Substitutions in a nanobody modelled against adenylyl cyclase-associated protein

The target was the C-CAP/cofactor C-like domain of adenylyl cyclase-associated protein from Schizosaccharomyces pombe.

Target sequence: PPRIELENTKWFVENQVDNHSIVLDSVELNHSVQIFGCSNCTIIIKGKLNTVSMSNCKRTSVVVDTLVAAFDIAKCSNFGCQVMNHVPMIVIDQCDGGSIYLSKSSLSSEVVTSKSTSLNINVPNEEGDYAERAV

Starting nanobody, numbered sequentially along the chain: DVQLVESGGGLVQAGGSLRLSCAASGFTDGNVLYYWGRQAPGKGREWVSFIYAPGDSTAYASSVKGRFTISRDNAKNTLYLQMNNLKPEDTALYYCAKATFNGGRFDLSWGQGTQVTVSS

This is the structural model for those sequences.
Amino acid sequence: PPRIELENTKWFVENQVDNHSIVLDSVELNHSVQIFGCSNCTIIIKGKLNTVSMSNCKRTSVVVDTLVAAFDIAKCSNFGCQVMNHVPMIVIDQCDGGSIYLSKSSLSSEVVTSKSTSLNINVPNEEGDYAERAV
Amino acid sequence: DVQLVESGGGLVQAGGSLRLSCAASGFTDGNVLYYWGRQAPGKGREWVSFIYAPGDSTAYASSVKGRFTISRDNAKNTLYLQMNNLKPEDTALYYCAKATFNGGRFDLSWGQGTQVTVSS
Repeated sequence: PPRIELENTKWFVENQVDNHSIVLDSVELNHSVQIFGCSNCTIIIKGKLNTVSMSNCKRTSVVVDTLVAAFDIAKCSNFGCQVMNHVPMIVIDQCDGGSIYLSKSSLSSEVVTSKSTSLNINVPNEEGDYAERAV
Repeated sequence: DVQLVESGGGLVQAGGSLRLSCAASGFTDGNVLYYWGRQAPGKGREWVSFIYAPGDSTAYASSVKGRFTISRDNAKNTLYLQMNNLKPEDTALYYCAKATFNGGRFDLSWGQGTQVTVSS
């Protein structure tokens, strides 16, 4: 069943369909977000937190500010991700189709992929324009 | 295809205020993130503030929180950034930008920018 809720330190964004009004505006540094089973959704995560995990989603996009640890993306298709400030590690596994927009402060981010196709990683150049990189 | 044109930049003394405007053709209420970024000389673009069209939810970078306010006027297709208590480190070329997600496709566009210079 669909839900958006915080249990202890973990946010659950589950089984949403065609929902573009999802805004998590009360996250804390020790919080994590689990996005599961969403289709055609947009999720805005405001602030700084520990981790975000997105799995089994399609046509779903996430905007994130700062993560302490990692952004995990697994078994997703046609995903989107915009990093506004910093994410140290992005792990992409078993995905087909996705675009990631990194920030200047995330140029040193480790992006690890496995069993994935059609990924596009966009990084800012010295002038601030985005340049595409194939993975 | 959206064209974004910034205005309202200029020279201001530290502690002063400016209001930036961004005229956009084709403002939508869809799943669009409108934002302001800035680029100081010799540095990369950094995020300043955004407003998410559904529900007009706003966010700010820590360096500007409490001093800057983002807003928009759908009738005028205009995005605003009210900048108060300006500091020399706010000196930069300020861009407005639009990010659109349609079925997982992520599209970005931004304007050419307007210069803000804060003297001490």

All structures and binding changes described here were predicted by computation, and none was observed experimentally.

Trial 1. L108->F replaced a leucine in the binder's CDR3 that lay against target Y101 and Y130. Predicted binding placed the variant far above the starting design, and it became the parent sequence. F108 kept both tyrosine contacts and also reached target Q82, while binder R105 gained a salt bridge to target E132. The broad aromatic ring probably covered the tyrosine patch more fully than leucine had.

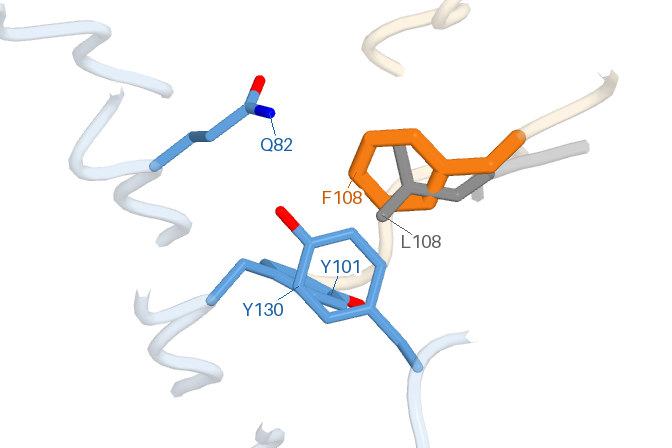
L108->F with target Q82, Y101 and Y130, showing the old side chain in gray, the new one in orange and target residues in blue. These views use one predicted model apiece and draw its polar contacts as dashes; only those that persist from model to model count as bonds in the text.

Trial 2. N31->Q was combined with R105->S. In CDR1, N31 had hydrogen-bonded to target H20 and T42, and in CDR3, R105 had paired with target E132. Versus the parent sequence, the variant was predicted to bind worse. Q31 rested on H20 without either hydrogen bond, and S105 only grazed target S61. The missing polar interactions at either position could have been responsible.

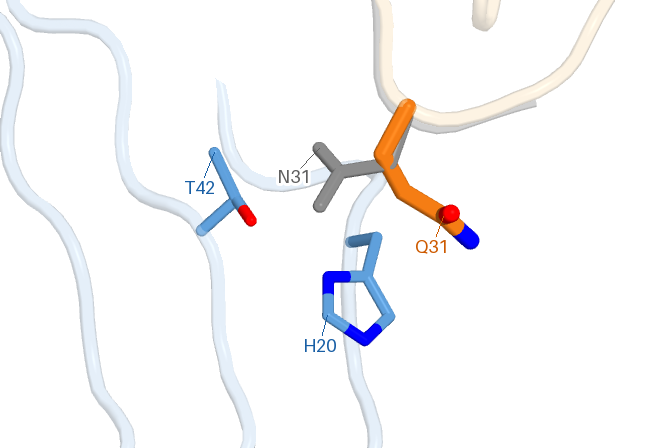
N31->Q with target H20 and T42.

Trial 3. P54->Y changed a CDR2 proline at the edge of target H20 and S21, and F101->Y changed a CDR3 residue lying on target T42, S61 and V63. The variant's modelled binding underperformed that of the parent sequence. Y54 packed against H20 and S21, and binder Y101 added a hydrogen bond to target Q82. However, binder N31 lost both hydrogen bonds, which may have outweighed these additions.

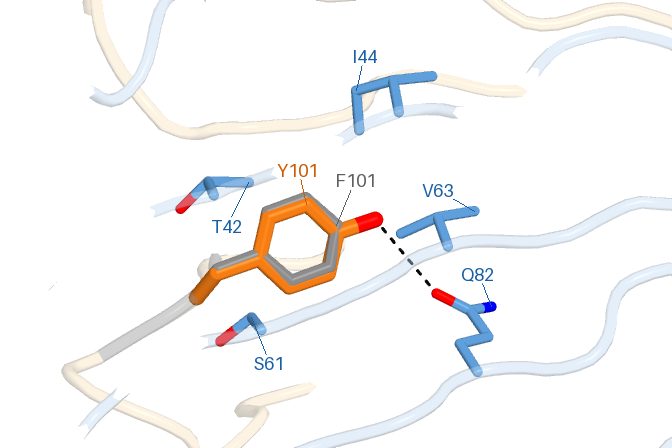
F101->Y with target T42, I44, S61, V63 and Q82.

Trial 4. N31->L removed the amide bonded to target H20 and T42, and F106->G removed a CDR3 ring contacting target S61, G80, C81, Q82 and Y101. Following these substitutions, the complex showed greatly impaired predicted binding. No reliable binding geometry emerged. Loss of the extensively packed ring was a plausible cause, but its effect could not be separated from that of N31->L.

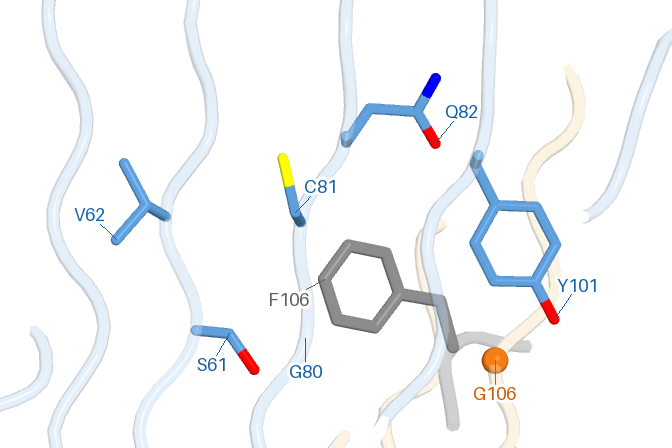
F106->G with target S61, G80, C81, Q82 and Y101.

Trial 5. Y35->S shortened a CDR1 residue in marginal contact with target Q82, and F108->I replaced the ring on target Q82, Y101 and Y130. The variant showed a large loss in computed affinity relative to the parent sequence. S35 made no stable target contact, and I108 retained only the tyrosines. Shrinking both side chains may have left the surface around Q82 poorly covered.

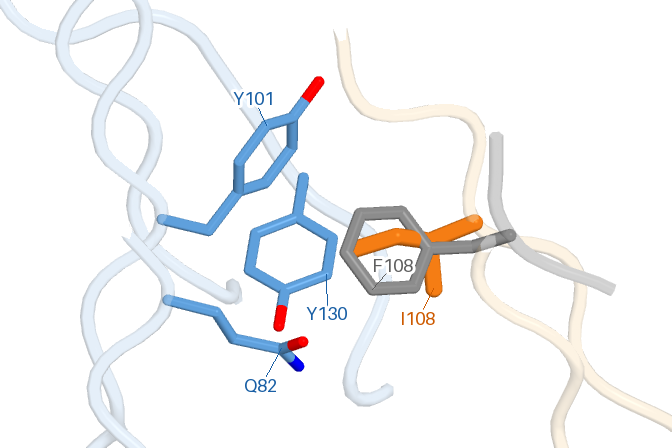
F108->I with target Q82, Y101 and Y130.

Trial 6. N31->L and F108->I together altered the binder's contacts with target H20 and T42 and with the target's Q82, Y101 and Y130 patch. Modelled binding placed the pair far below the parent sequence. L31 touched H20 but had no polar group to replace the hydrogen bonds. I108 still reached all its partners, so any penalty there presumably concerned the quality of the fit.

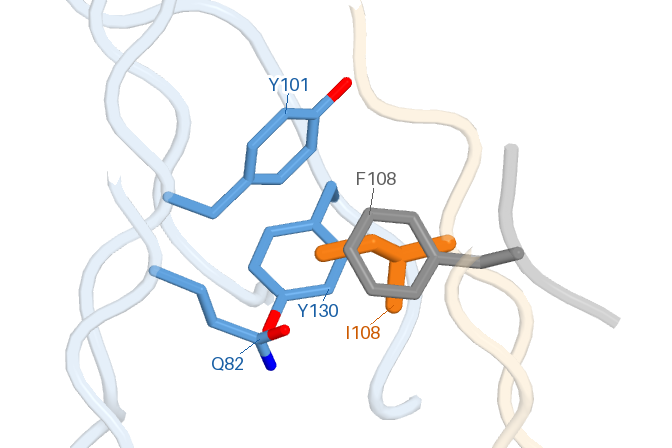
F108->I beside target Q82, Y101 and Y130.

Trial 7. F108->I was made alone, at the contact with target Q82, Y101 and Y130. Versus the parent sequence, it was predicted to bind far worse. I108 touched the same residues, but the nanobody shifted on the target, and its framework residues R45 and W47 lost contact with target G128 and M84, respectively. In this background, the β-branched side chain apparently could not seat the binder as the flat ring had.

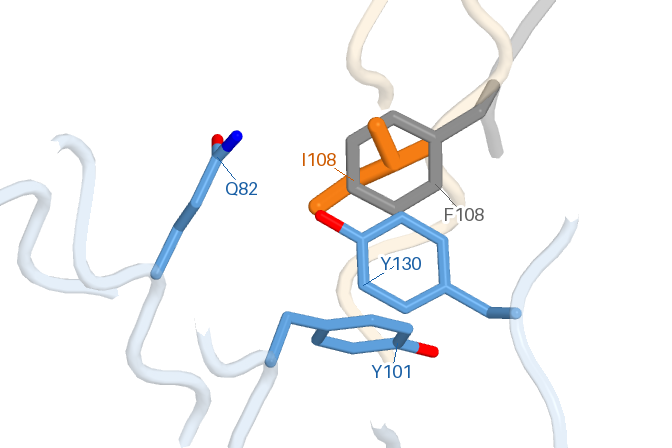
F108->I at target Q82, Y101 and Y130.

Trial 8. A59->Q lengthened a CDR2 residue resting on target K46, and F108->Y added a hydroxyl to the ring on target Q82, Y101 and Y130. The variant's predicted binding fell far short of that of the parent sequence. Q59 hydrogen-bonded to target D65 and Y108 to Q82, while binder N31 lost its bond to target T42. The new bonds may not have repaid the cost of removing water from polar groups, although neither substitution was tested alone.

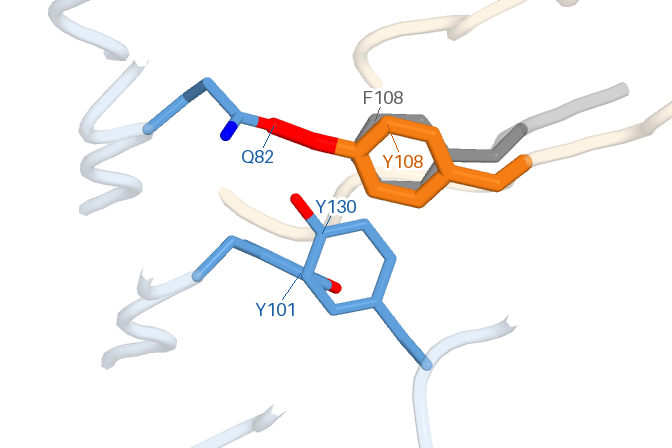
F108->Y with target Q82, Y101 and Y130.

Trial 9. P54->V and G55->N altered adjacent CDR2 residues. The proline had only brushed target H20 and S21, and the glycine had made no lasting contact. Following these substitutions, the complex showed improved predicted binding, and both entered the parent sequence. V54 packed against H20 and S21, N55 lightly touched target S21 and V23, and binder Y52 gained packing on H20. A closer fit to this target loop probably explained the joint gain.

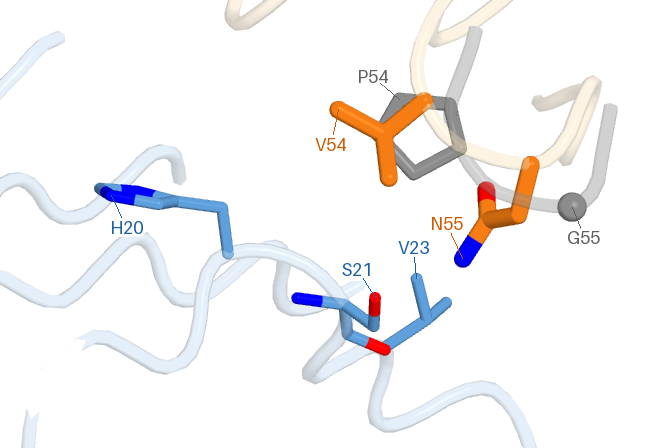
P54->V and G55->N with target H20, S21 and V23.

Trial 10. N31->P replaced the hydrogen-bonding partner of target H20 and T42, and D107->S changed a CDR3 residue with no persistent target contact. The variant showed essentially no change in computed affinity and was not retained. P31 stayed against H20 without the hydrogen bonds, and S107 remained unengaged. New hydrogen bonds from CDR3 to target R59, G80 and N120 may have compensated.

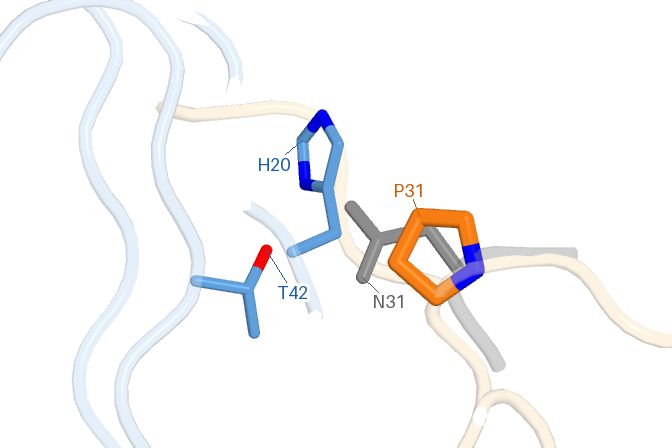
N31->P with target H20 and T42.

Trial 11. N31->P, at the contact with target H20 and T42, was paired with F101->L, which replaced the ring on target T42, S61 and V63. Predicted binding placed the variant slightly above the parent sequence, and both substitutions were carried forward. P31 lay on H20 and L101 on T42. Binder G104 and W110 gained hydrogen bonds to target S61 and D129, respectively, suggesting that small adjustments elsewhere offset the lost contacts.

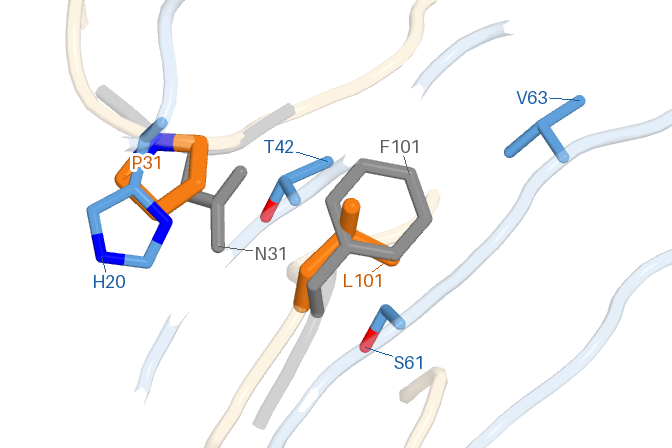
F101->L and N31->P with target H20, T42, S61 and V63.

Trial 12. L33->N changed a CDR1 residue loosely touching target I44, V63 and Q82. Y52->H changed a CDR2 ring that covered target H20, T42 and I44 and bonded to the H20 backbone. Versus the parent sequence, the variant was expected to bind worse. H52 kept the hydrogen bond but packed only against I44, while N33 skimmed I44 and V63. The more polar pair probably suited this largely hydrophobic surface less well.

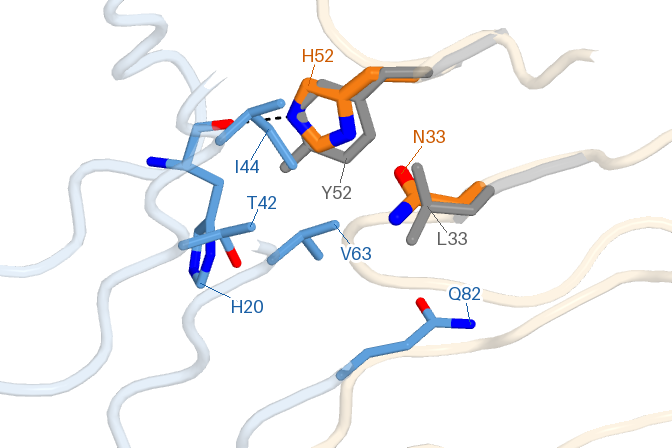
Y52->H and L33->N with target H20, T42, I44, V63 and Q82.

Trial 13. T58->Q altered a CDR2 residue whose backbone bonded to target K46, and G103->E a CDR3 residue in faint contact with target R59 and N78. The variant's modelled binding paralleled that of the parent sequence, which was kept. Q58 preserved the bond, as was reasonable for a backbone interaction. E103 packed against R59, but binder V54 lost its packing on target H20 and binder L101 on target T42, possibly cancelling any benefit.

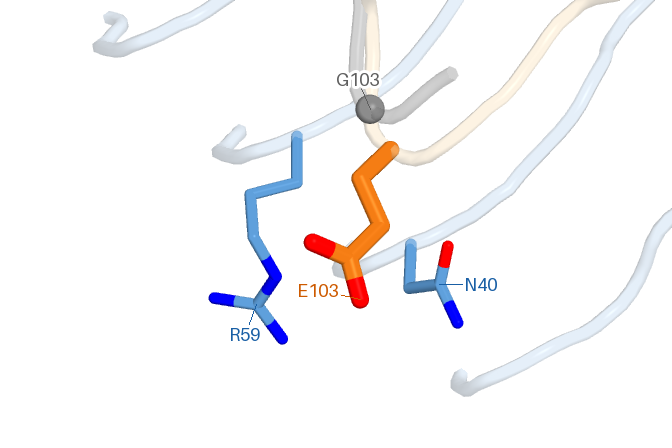
G103->E with target N40 and R59.

Trial 14. V54->A trimmed the side chain on target H20 and S21, and F108->L replaced the ring on target Y101 and Y130. Following these substitutions, the complex showed greatly impaired predicted binding. A54 scarcely reached H20, L108 kept both tyrosine contacts, and binder Y35 lost its contacts with target Q82 and M84. Thinner packing at two separate patches was a possible explanation.

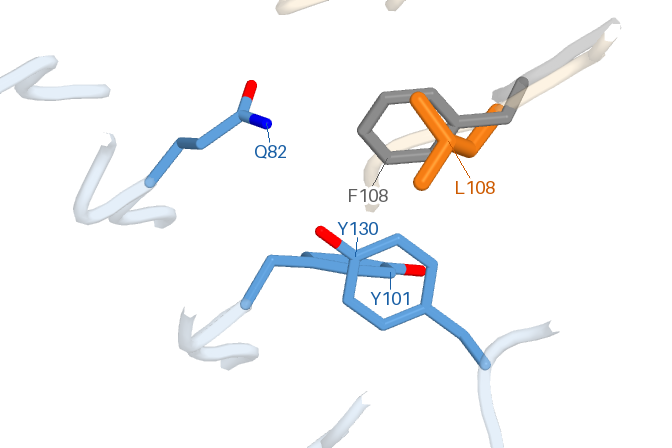
F108->L with target Q82, Y101 and Y130.

Trial 15. G104->E added a side chain to a CDR3 residue whose backbone bonded to target S61. The variant showed no appreciable change in computed affinity and was not retained. E104 lay against target N78, G97 and G98, and its backbone bonded to target N78 and S99 instead. Binder Y35 again left target Q82 and M84, so one set of contacts seemed to have been exchanged for another of similar value.

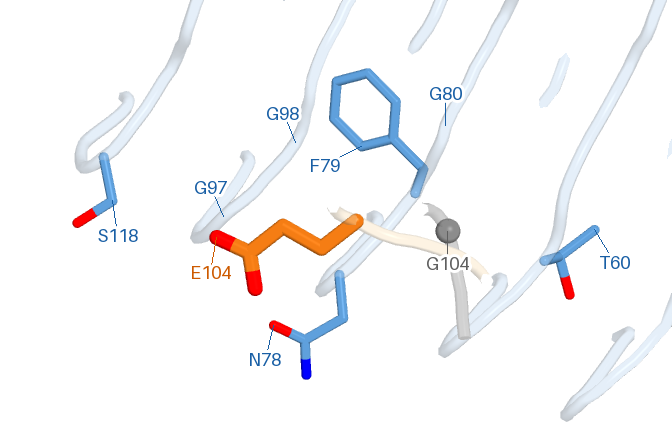
G104->E with target T60, N78, F79, G80, G97 and G98.

Trial 16. V54->A, at the contact with target H20 and S21, was combined with F108->I, at target Y101 and Y130. Predicted binding placed the variant about level with the parent sequence, which was kept. A54 only grazed H20, and I108 touched both tyrosines. The contacts did not explain why isoleucine fared better here than in trial 7, or better than leucine in trial 14.

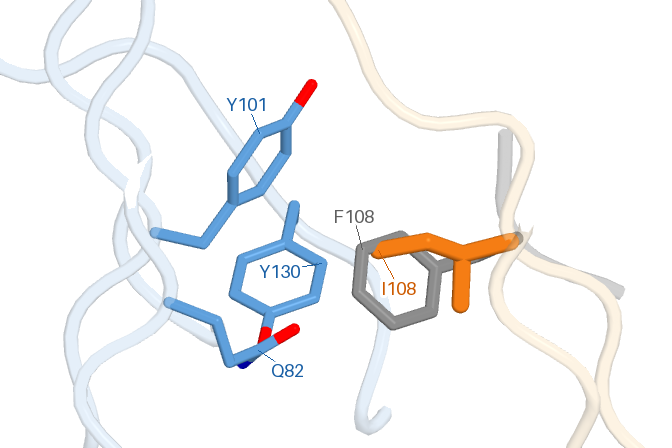
F108->I near target Q82, Y101 and Y130.

Trial 17. G104->P replaced the glycine bonded to target S61, and F108->L the ring on target Y101 and Y130. Versus the parent sequence, the variant was predicted to bind about equally well, and it was not adopted. P104 rested on target N78 and formed backbone hydrogen bonds with target S99, while L108 kept the tyrosine contacts. The new CDR3 contacts may have balanced the loss of the ring.

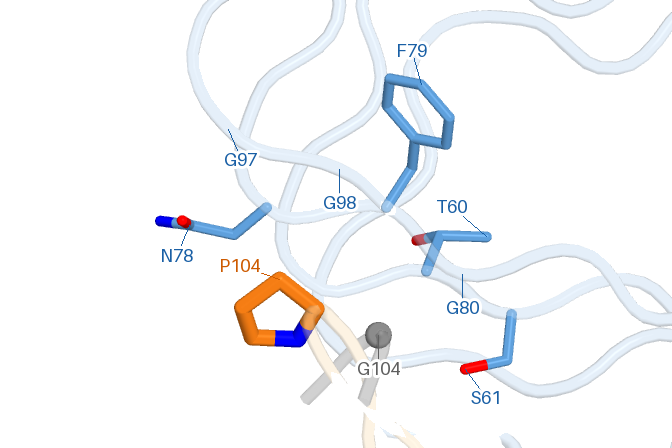
G104->P with target S61, N78, F79, G80, G97 and G98.

Trial 18. F50->L reduced a CDR2 side chain spanning target I44, V63 and M84, and L101->Q placed an amide at the contact with target T42. The variant's computed binding underperformed that of the parent sequence. L50 reached only M84, whereas Q101 hydrogen-bonded to target T42, S61 and the C41 backbone. Lost hydrophobic coverage may have outweighed these bonds, although the two effects were not separated.

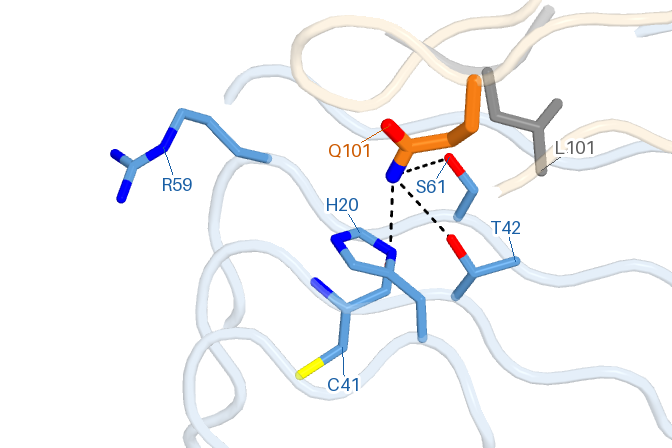
L101->Q with target H20, C41, T42, R59 and S61.

Trial 19. F108->L was made alone, at the contact with target Y101 and Y130. Following this substitution, the complex showed impaired predicted binding relative to the parent sequence. L108 still touched both tyrosines, but binder Y35 lost target Q82 and binder R45 lost its bond to the backbone of target E127. As in trial 1, phenylalanine appeared to fit this patch better than leucine.

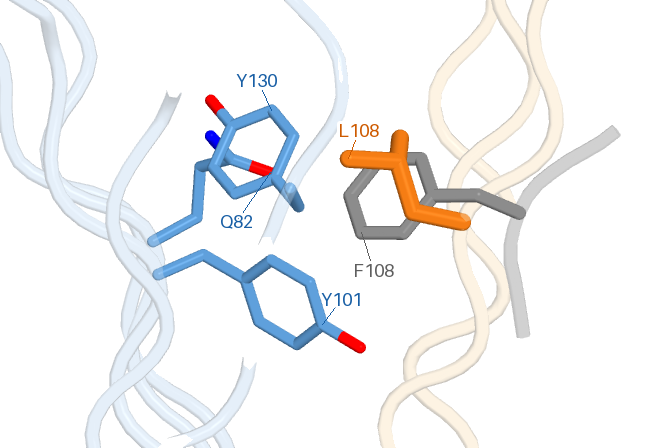
F108->L beside target Q82, Y101 and Y130.

The best design overall came from trial 11. It carried N31->P, P54->V, G55->N, F101->L and L108->F, and was predicted to bind far better than the starting nanobody.

Final sequence: DVQLVESGGGLVQAGGSLRLSCAASGFTDGPVLYYWGRQAPGKGREWVSFIYAVNDSTAYASSVKGRFTISRDNAKNTLYLQMNNLKPEDTALYYCAKATLNGGRFDFSWGQGTQVTVSS

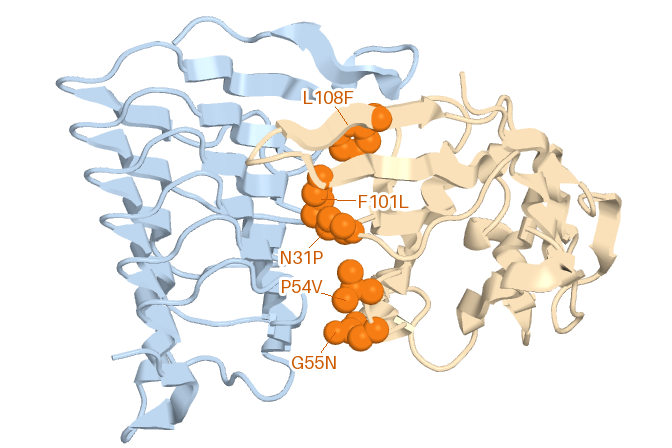
The final complex, with the target in pale blue, the binder in pale orange and the side chains that differ from the start as orange spheres.

The predictions favored a binder that laid aromatic side chains across the target's strands. The clearest case was phenylalanine at binder position 108, against target Y101 and Y130. Leucine or isoleucine introduced alone weakened predicted binding, although each was tolerated in one combination, and tyrosine fared poorly alongside A59->Q. Binder F106 covered target S61, V63, G80, Q82 and Y101, binder F50 covered target I44, V63 and M84, and binder Y52 covered target H20, T42 and I44. The results supported keeping these three rings, though each was replaced only together with another residue.

At the target's H20 and S21 loop, the predictions favored binder V54 with N55, which supplied compact packing and, in the final model, a hydrogen bond to the S21 backbone. Binder P31 with L101 added a slight advantage, while positions 58, 103, 104 and 107 accepted the substitutions tried with little net change. The predictions generally disfavored shrinking the interface rings or making hydrophobic contacts more polar, and extra hydrogen bonds were no reliable sign of a better design.